The target is a nitroreductase family deazaflavin-dependent oxidoreductase from the Terrabacteria group.

Target sequence: MSVDDAVARALDIGPESSPVERTIDITTLGRRSGIPRRIEVWLHRVDGRWYLTGMPVHRDWYANLQANPRFVVHLKHGVTADLPATARPVDEPTRRRVITAVLDLQNQPEIAARVGGHQDLDEWLARSPLVEVVFDNRGEG

Starting nanobody, numbered sequentially: QVQLQESGGGLVQAGGSLRLSCAASGSLGGDYAMGWYRQAPGKQREFVAISVRDDTDYAGSVKGRFTISRDNAKNTVYLQMNSLEPEDTAVYYCNVKTPYKQYWGQGTQVTVSA

Backbone model:
């Protein structure tokens, strides 16, 4: 299996994907310092597009991407790859659909137990970070 | 494991003030937020306030009356509640959020009498 095939499979996130399979790192530039910051987050896929979101609080990674939308996605489970990407803002109707889909997954009993209980949709809609991930020059690999 | 201990609840008359505290013990790493939720009888738990680094956010119903602050050396968050109203009566819960996990305190009762 080629590296491009392994990357495509790792990005093919679906309802059956495990928490481990969703886990990636991202590297963003600090909005004030310009220093690279690498953190662990979950990658989501809804309606064929990729997203970053998280607990309903304003996060450094989100503020960094608002200041500099170019970043790197680091795949680390099943394949190791560094994928240049751009964060794209999400309009309100799409935000509602995406966060609803993410919470449909995260509120399943097994996953909810791992993340500290039930996640409230209104709270996530009000305060969760959300960007679309657009992979740079990914076409054919 | 993270443990949260709230204090500062009690009975107060409308117009009064209370200060809640929540101390976190255990290792949280460097990327976490601390905040407060509340649950009134017969209602769902609702967001009150949260602090992450230099940023804060408040529910609309408490903005201007409540102030969240944080002492990172003590891993402690405070909620200064001024101009209390009977509608603020609830159990107040400390909450800590890492990137994809959260922790809850056991709660402290705040009762505001008319």
């Amino acid at each position: 299996m080629s590296v491009d095939d392994a990357v495509a499979r790792a990005l093919d996130i679906g309802p059956e994907s495990s928490p481990v399979e969703r886990t990636i790192d991202i590297t963003t530039l600090g909005r004030r310092s310009g220093i690279p910051r690498r953190i662990e987050v979950w990658l989501h896929r809804v309606d064929g597009r990729w997203y970053l979101t998280g607990m309903p609080v304003h996060r450094d990674w989100y503020a960094n991407l608002q200041a500099n939308p170019r970043f790197v996605v680091h795949l680390k489970h099943g394949v190791t790859a560094d994928l240049p990407a751009t964060a794209r803002p999400v309009d309100e109707p799409t935000r509602r659909r995406v966060i609803t889909a993410v919470l449909d997954l995260q509120n399943q009993p097994e996953i909810a137990a791992r993340v500290g209980g039930h996640q409230d949709l209104d709270e996530w809609l009000a305060r969760s970070p959300l960007v679309e991930v657009v992979f740079d020059n990914r076409g054919e690999g | 494991q993270v443990q949260l201990q709230e204090s500062g609840g009690g009975l107060v008359q409308a117009g009064g003030s209370l200060r809640l505290s929540c101390a976190a013990s255990g290792s949280l790493g460097g990327d976490y937020a601390m905040g407060w939720y509340r649950q009134a009888p017969g209602k769902q738990r609702e967001f009150v306030a949260i602090s992450v680094r230099d940023d804060t956010d408040y529910a609309g119903s408490v903005k201007g009356r409540f102030t969240i602050s944080r002492d990172n050396a003590k891993n402690t968050v405070y909620l200064q509640m001024n101009s209390l109203e009977p509608e603020d009566t609830a159990v107040y819960y400390c909450n800590v959020k890492t990137p994809y996990k959260q922790y809850w305190g056991q709660g402290t009762q705040v009762t505001v009498s008319a």

All structures and binding outcomes here were computed, and none was measured.

R53→K/P99→R sharply reduced predicted binding relative to the starting nanobody, which served as the reference. In CDR2, R53 had formed a salt bridge with target D60, and in CDR3 the backbone of P99 had hydrogen-bonded to that of target M55. The mutant could not be placed reliably, so neither change could be singled out.

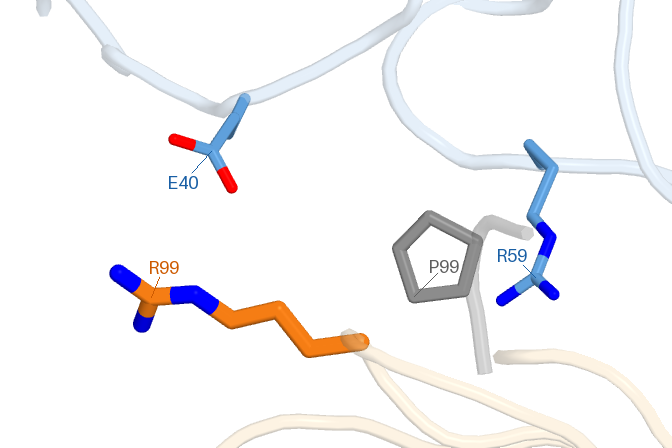
P99→R near target E40 and R59, with the mutant laid onto the earlier pose, the old side chain gray, the new one orange and target residues blue. Only one of the repeated predictions is pictured each time, with dashes for its possible hydrogen bonds; the description keeps to bonds found in a majority of the models.

With D54→W/Q102→W, computed binding went down steeply. D54 in CDR2 had only grazed target R32, but Q102 in CDR3 had hydrogen-bonded to the target backbone at V115 and G116. No dependable pose emerged. Tryptophan may have been a poor substitute for a flexible amide there, though its effect was not separated from that at position 54.

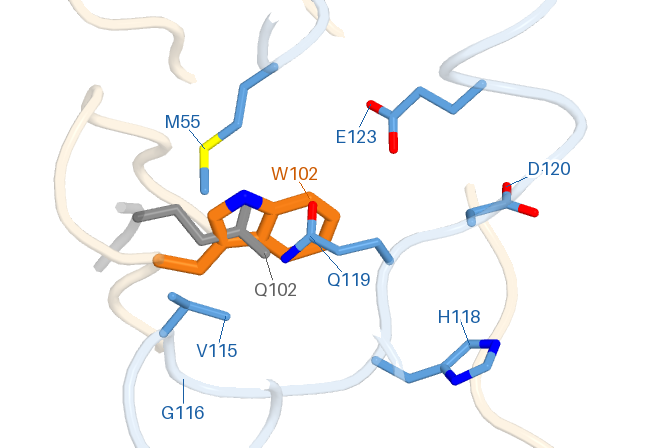
Q102→W beside target V115, G116 and H118.

D31→E/Y100→M improved predicted binding. In CDR1, E31 kept the aspartate's salt bridge and backbone hydrogen bond with target R59. The longer side chain also lay against R59 and D60 and hydrogen-bonded to the D60 backbone, despite the nearby like charge. In CDR3, M100 gave up the tyrosine's hydrogen bond to target E40 but rested along E40, V41 and W42. Binder K101 also gained a hydrogen bond to the backbone of target R114. Either change could have supplied the benefit, and both were carried into the new reference.

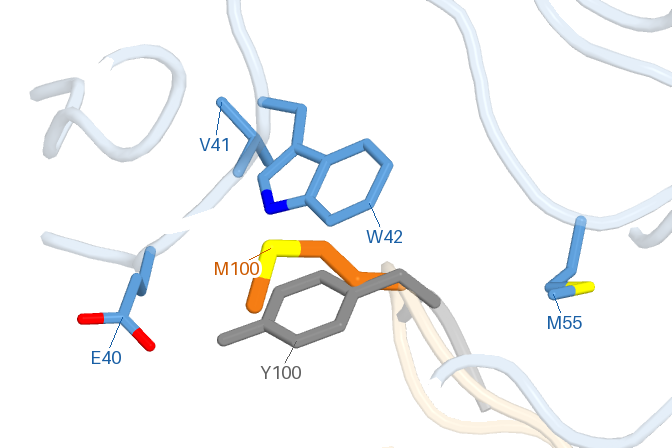
Y100→M with target E40, V41, W42 and M55.

The CDR3 mutant T98→D/K101→W was expected to be a much weaker binder. T98 had made a backbone hydrogen bond with target R59, while K101 had touched target V115 and bonded to the R114 backbone. The modelled placement was too uncertain to show what replaced these contacts. Adding an acid and removing a lysine made the loop more negative, which may have been unfavorable near target E40.

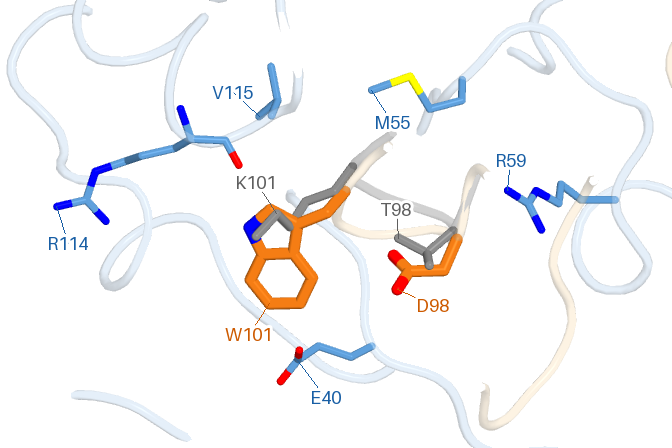
T98→D/K101→W laid onto the earlier pose, with target E40, M55, R59, R114 and V115.

K97→N/P99→E, also in CDR3, was expected to hurt binding. The shorter N97 kept contact with target M55 and added a hydrogen bond to R59, but no longer reached P56. E99 touched target I39 and hydrogen-bonded to W61, where proline had only brushed the surface. Binder K101 lost its bond to target R114. The new polar contacts apparently did not repay the loss of the lysine's reach or the proline's rigidity.

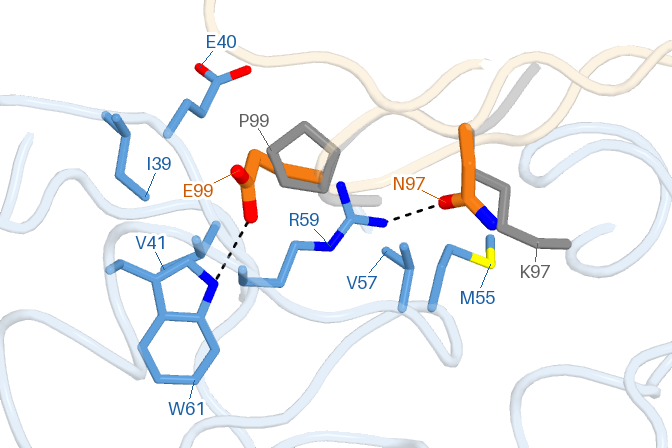
K97→N/P99→E among target I39, M55, R59 and W61.

Predicted binding was greatly reduced by E31→W/M100→I, which altered both recently adopted residues. E31 had engaged target R59 and D60, and M100 had lain along target E40 to W42. Tryptophan removed the charge and isoleucine replaced a flexible chain with a branched one, but without a trustworthy pose the cause stayed open.

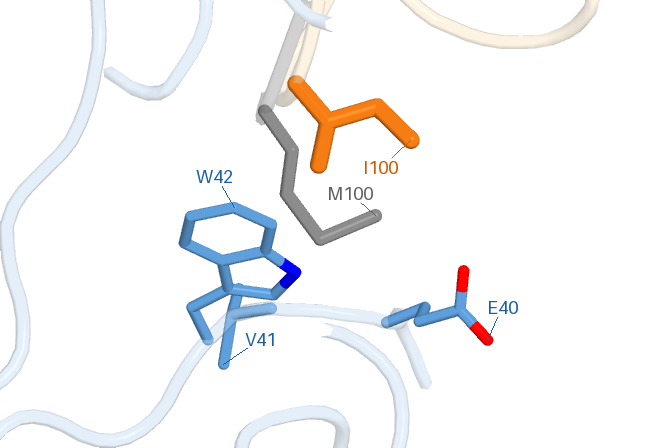
M100→I next to target E40, V41 and W42.

For P99→W/Q102→L, computed binding went far down. P99 had made only light contacts, whereas Q102 had touched target M55 and G116 and bonded to the backbone at V115 and G116. This mutant also lacked a credible placement. Leucine cannot hydrogen-bond through its side chain, and losing proline may have loosened CDR3.

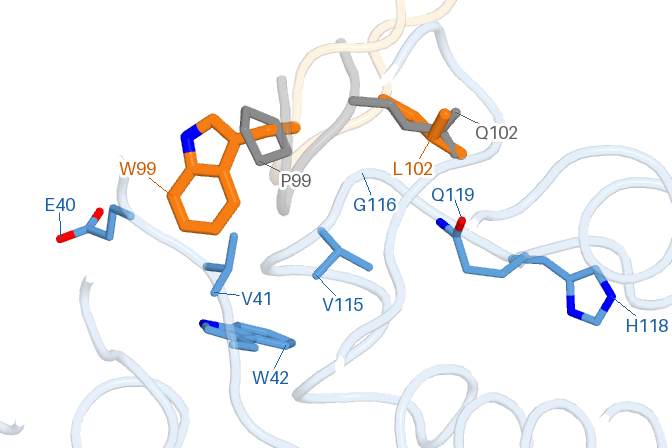
P99→W/Q102→L with target E40 to W42, V115, G116 and H118.

L28→I/V52→D was expected to be a stronger binder. Position 28 in CDR1 had no consistent target contact with either residue. In CDR2, V52 had rested on target V57, whereas D52 lay against H58 and hydrogen-bonded to its backbone. Binder R53 now also touched and bonded to H58, and I50 met target R127. In exchange, binder A33 left target V57, F47 left R127, and E31 lost its backbone bond to R59. Polar recognition of H58 seemed the likeliest source of the gain, although V52→D was not tested alone. The mutant became the reference.

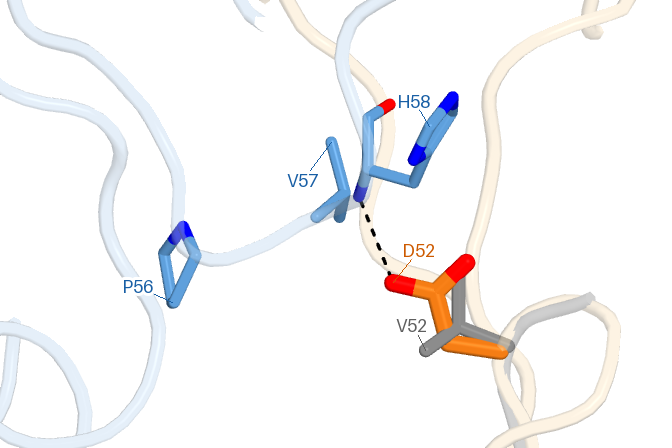
V52→D by target P56, V57 and H58, with the old binder laid onto the new pose.

P99→W/Q102→S lowered predicted binding by a wide margin. W99 kept the proline's contact with target R59 and spread onto E40 and V41, while binder A33 and K97 picked up target V57. S102 retained the main-chain bond to target V115 but lost the glutamine's hydrogen bonds to the G116 and H118 backbone, along with its close fit against G116. Serine was probably too short, and the added surface contact did not rescue the pair.

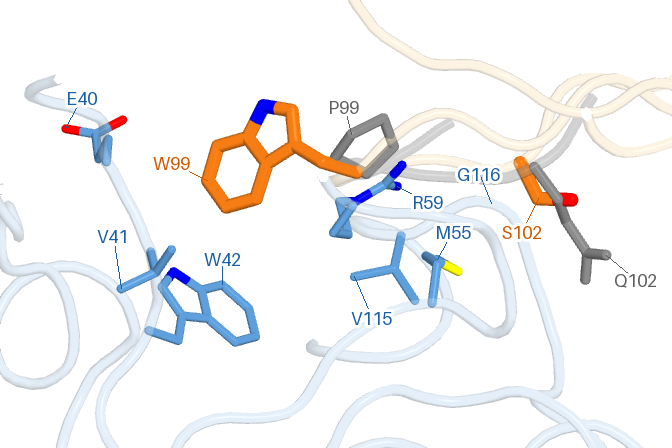
P99→W/Q102→S with target E40, V41, R59, V115 and G116.

Computed binding went up with Y32→N/D54→G. Neither original residue had a lasting target contact in the reference. Afterward, N32 in CDR1 merely brushed target V57 and G54 in CDR2 remained clear, so the contacts did not explain the result. An effect on loop shape was possible. Both changes were kept in the reference.

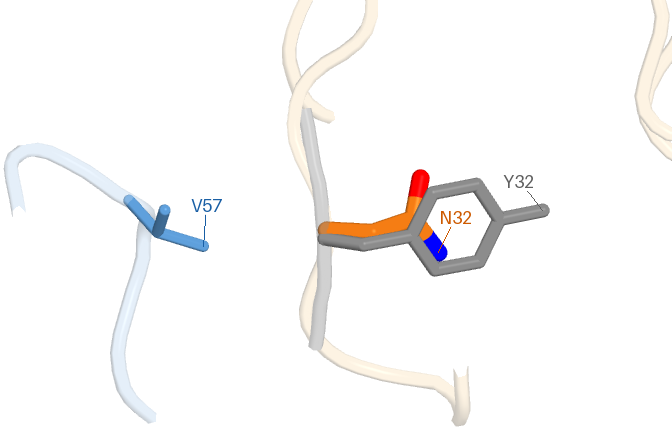
Y32→N near target V57.

R53→L/P99→D was expected to hurt binding badly. L53 still touched target H58 but lost the arginine's hydrogen bond to it and the salt bridge to D60. D99 gained a salt bridge and a backbone hydrogen bond with target R59, and binder E31 recovered its own backbone bond there, while I50 left target R127. A new charge pair in CDR3 was thus not enough, perhaps because the one removed from CDR2 mattered more.

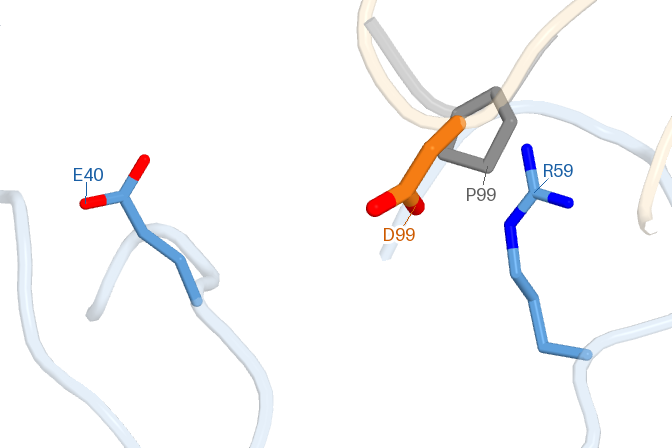
P99→D with target E40 and R59.

A large drop in computed binding followed R53→K/M100→R. Despite keeping the positive charge, K53 only leaned on target H58, without bonding to it or pairing with D60. R100 formed a salt bridge with target E40, where M100 had by then been only skimming M55 and V115. Binder E31 also lost its contact with target R59 and its bond to the D60 backbone. Arginine's broad guanidinium group may have been what let position 53 serve both H58 and D60.

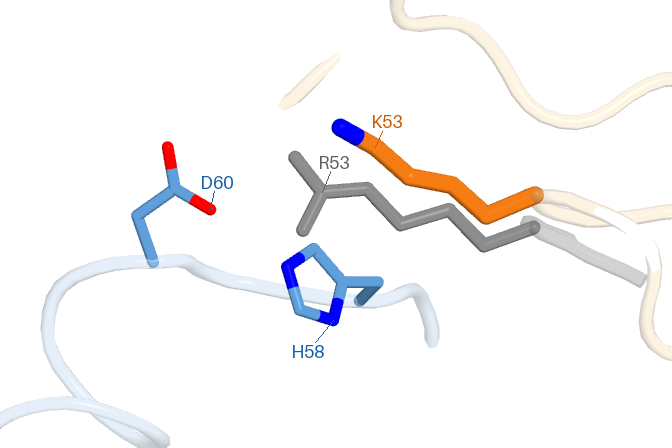
R53→K beside target H58 and D60.

The CDR2 mutant D52→H/D55→E was expected to be a far weaker binder. H52 kept the hydrogen bond to the target H58 backbone but rested on V57 instead of H58. Position 55 stayed off the target. Binder R53 lost its close contact with H58, and K97 lost a salt bridge to target E123. Binder A33, F47 and E31 regained their earlier contacts while I50 left target R127, suggesting that the bulkier ring pushed the interface back toward its older arrangement.

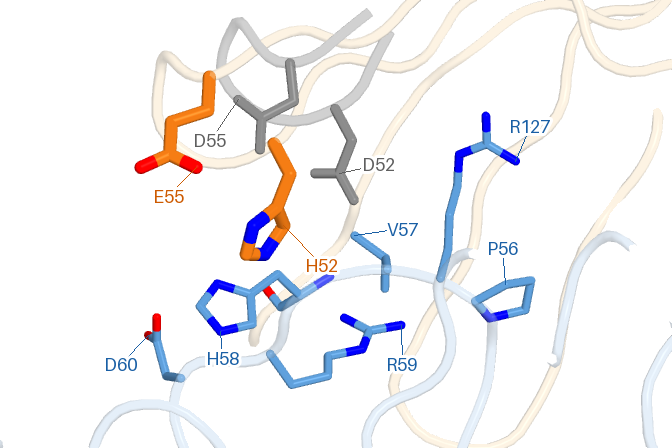
D52→H/D55→E with target V57, H58, D60 and R127.

With E31→I/D52→N, predicted binding was strongly reduced. N52 reproduced the aspartate's contacts with target H58. I31, however, hardly reached target D60, and it lost both the bond to the D60 backbone and the contact with R59. The visible damage lay at position 31, although removing the charge at 52 could also have contributed.

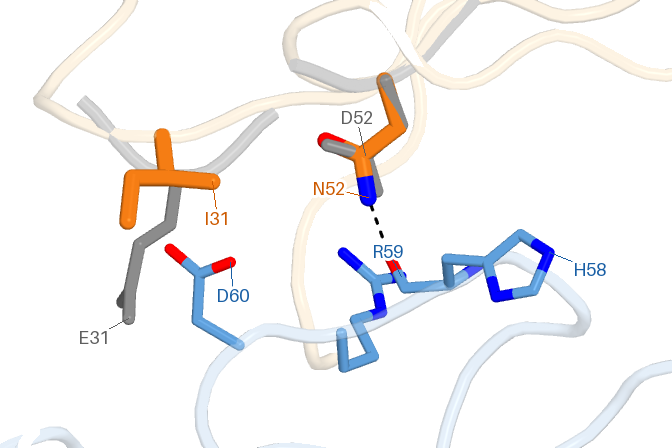
E31→I/D52→N by target H58, R59 and D60, with the old binder laid onto the new pose.

E31→R/P99→H sent computed binding down markedly. R31 turned the like-charge approach to target D60 into a salt bridge, but gave up the bond to the D60 backbone and the contact with R59. H99 hydrogen-bonded to target R59 and touched V41, and binder A33, D52 and K97 all met target V57. These apparent gains did not account for the result. The glutamate's fit or the proline's constraint may have been worth more.

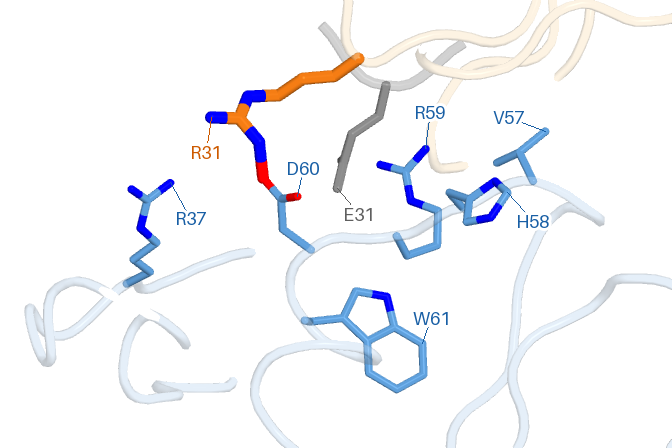
E31→R with target R37, R59, D60 and W61.

R53→T/Q102→L was expected to be a weaker binder. T53 touched target H58 but had no hydrogen bond to it and no salt bridge to D60. L102 kept the main-chain bond to target V115 and the contact with G116, yet lost the bonds to the G116 and H118 backbone. Both sites kept surface contact while shedding polar interactions, which plausibly explained the decline.

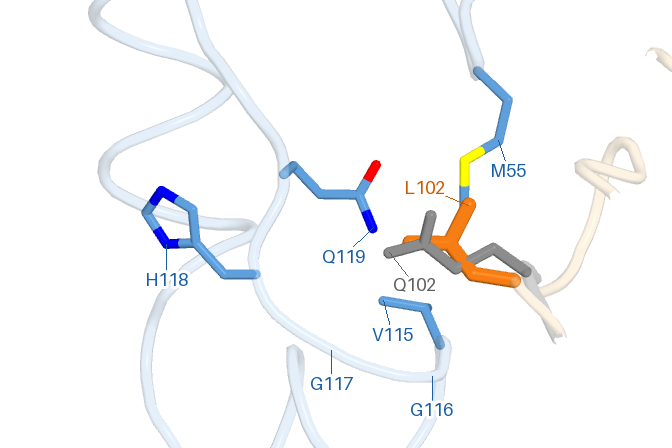
Q102→L along target V115 to Q119.

The best design was the reference carrying L28→I/D31→E/Y32→N/V52→D/D54→G/Y100→M. Its predicted binding was greatly improved over the start, and its interface was modelled with confidence.

Final sequence: QVQLQESGGGLVQAGGSLRLSCAASGSIGGENAMGWYRQAPGKQREFVAISDRGDTDYAGSVKGRFTISRDNAKNTVYLQMNSLEPEDTAVYYCNVKTPMKQYWGQGTQVTVSA

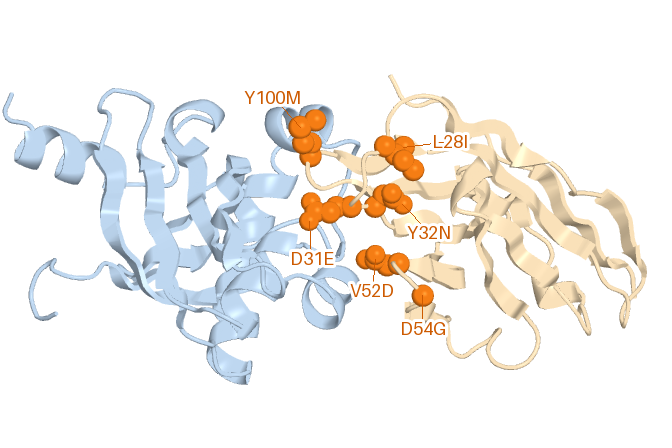
The final complex, with the target pale blue, the binder pale orange and side chains that differ from the start as orange spheres.

The predictions favored polar recognition of two target loops, although changes always came in pairs and each residue's role remained an inference. At the target's H58 to D60 stretch, they favored glutamate at binder position 31 to reach the D60 backbone, aspartate at 52 against H58, and arginine at 53 to span H58 and D60. At the target's V115 to H118 stretch, they favored glutamine at 102, long and polar enough to bond to the backbone, supported by K101 against V115 and framework W104 bonding to G116. Binder Y37 and K97 held target E123, I50 met target R127, and P99 rested on target R59.

The predictions argued against replacing R53, even with lysine, or exchanging E31 or Q102 for residues that could not keep their hydrogen bonds. Every mutant that replaced P99 also fared worse. Extra contact with target V57 and new salt bridges to target E40, R59 or D60 appeared in designs with reduced predicted binding, so neither was worth trading the established hydrogen bonds for.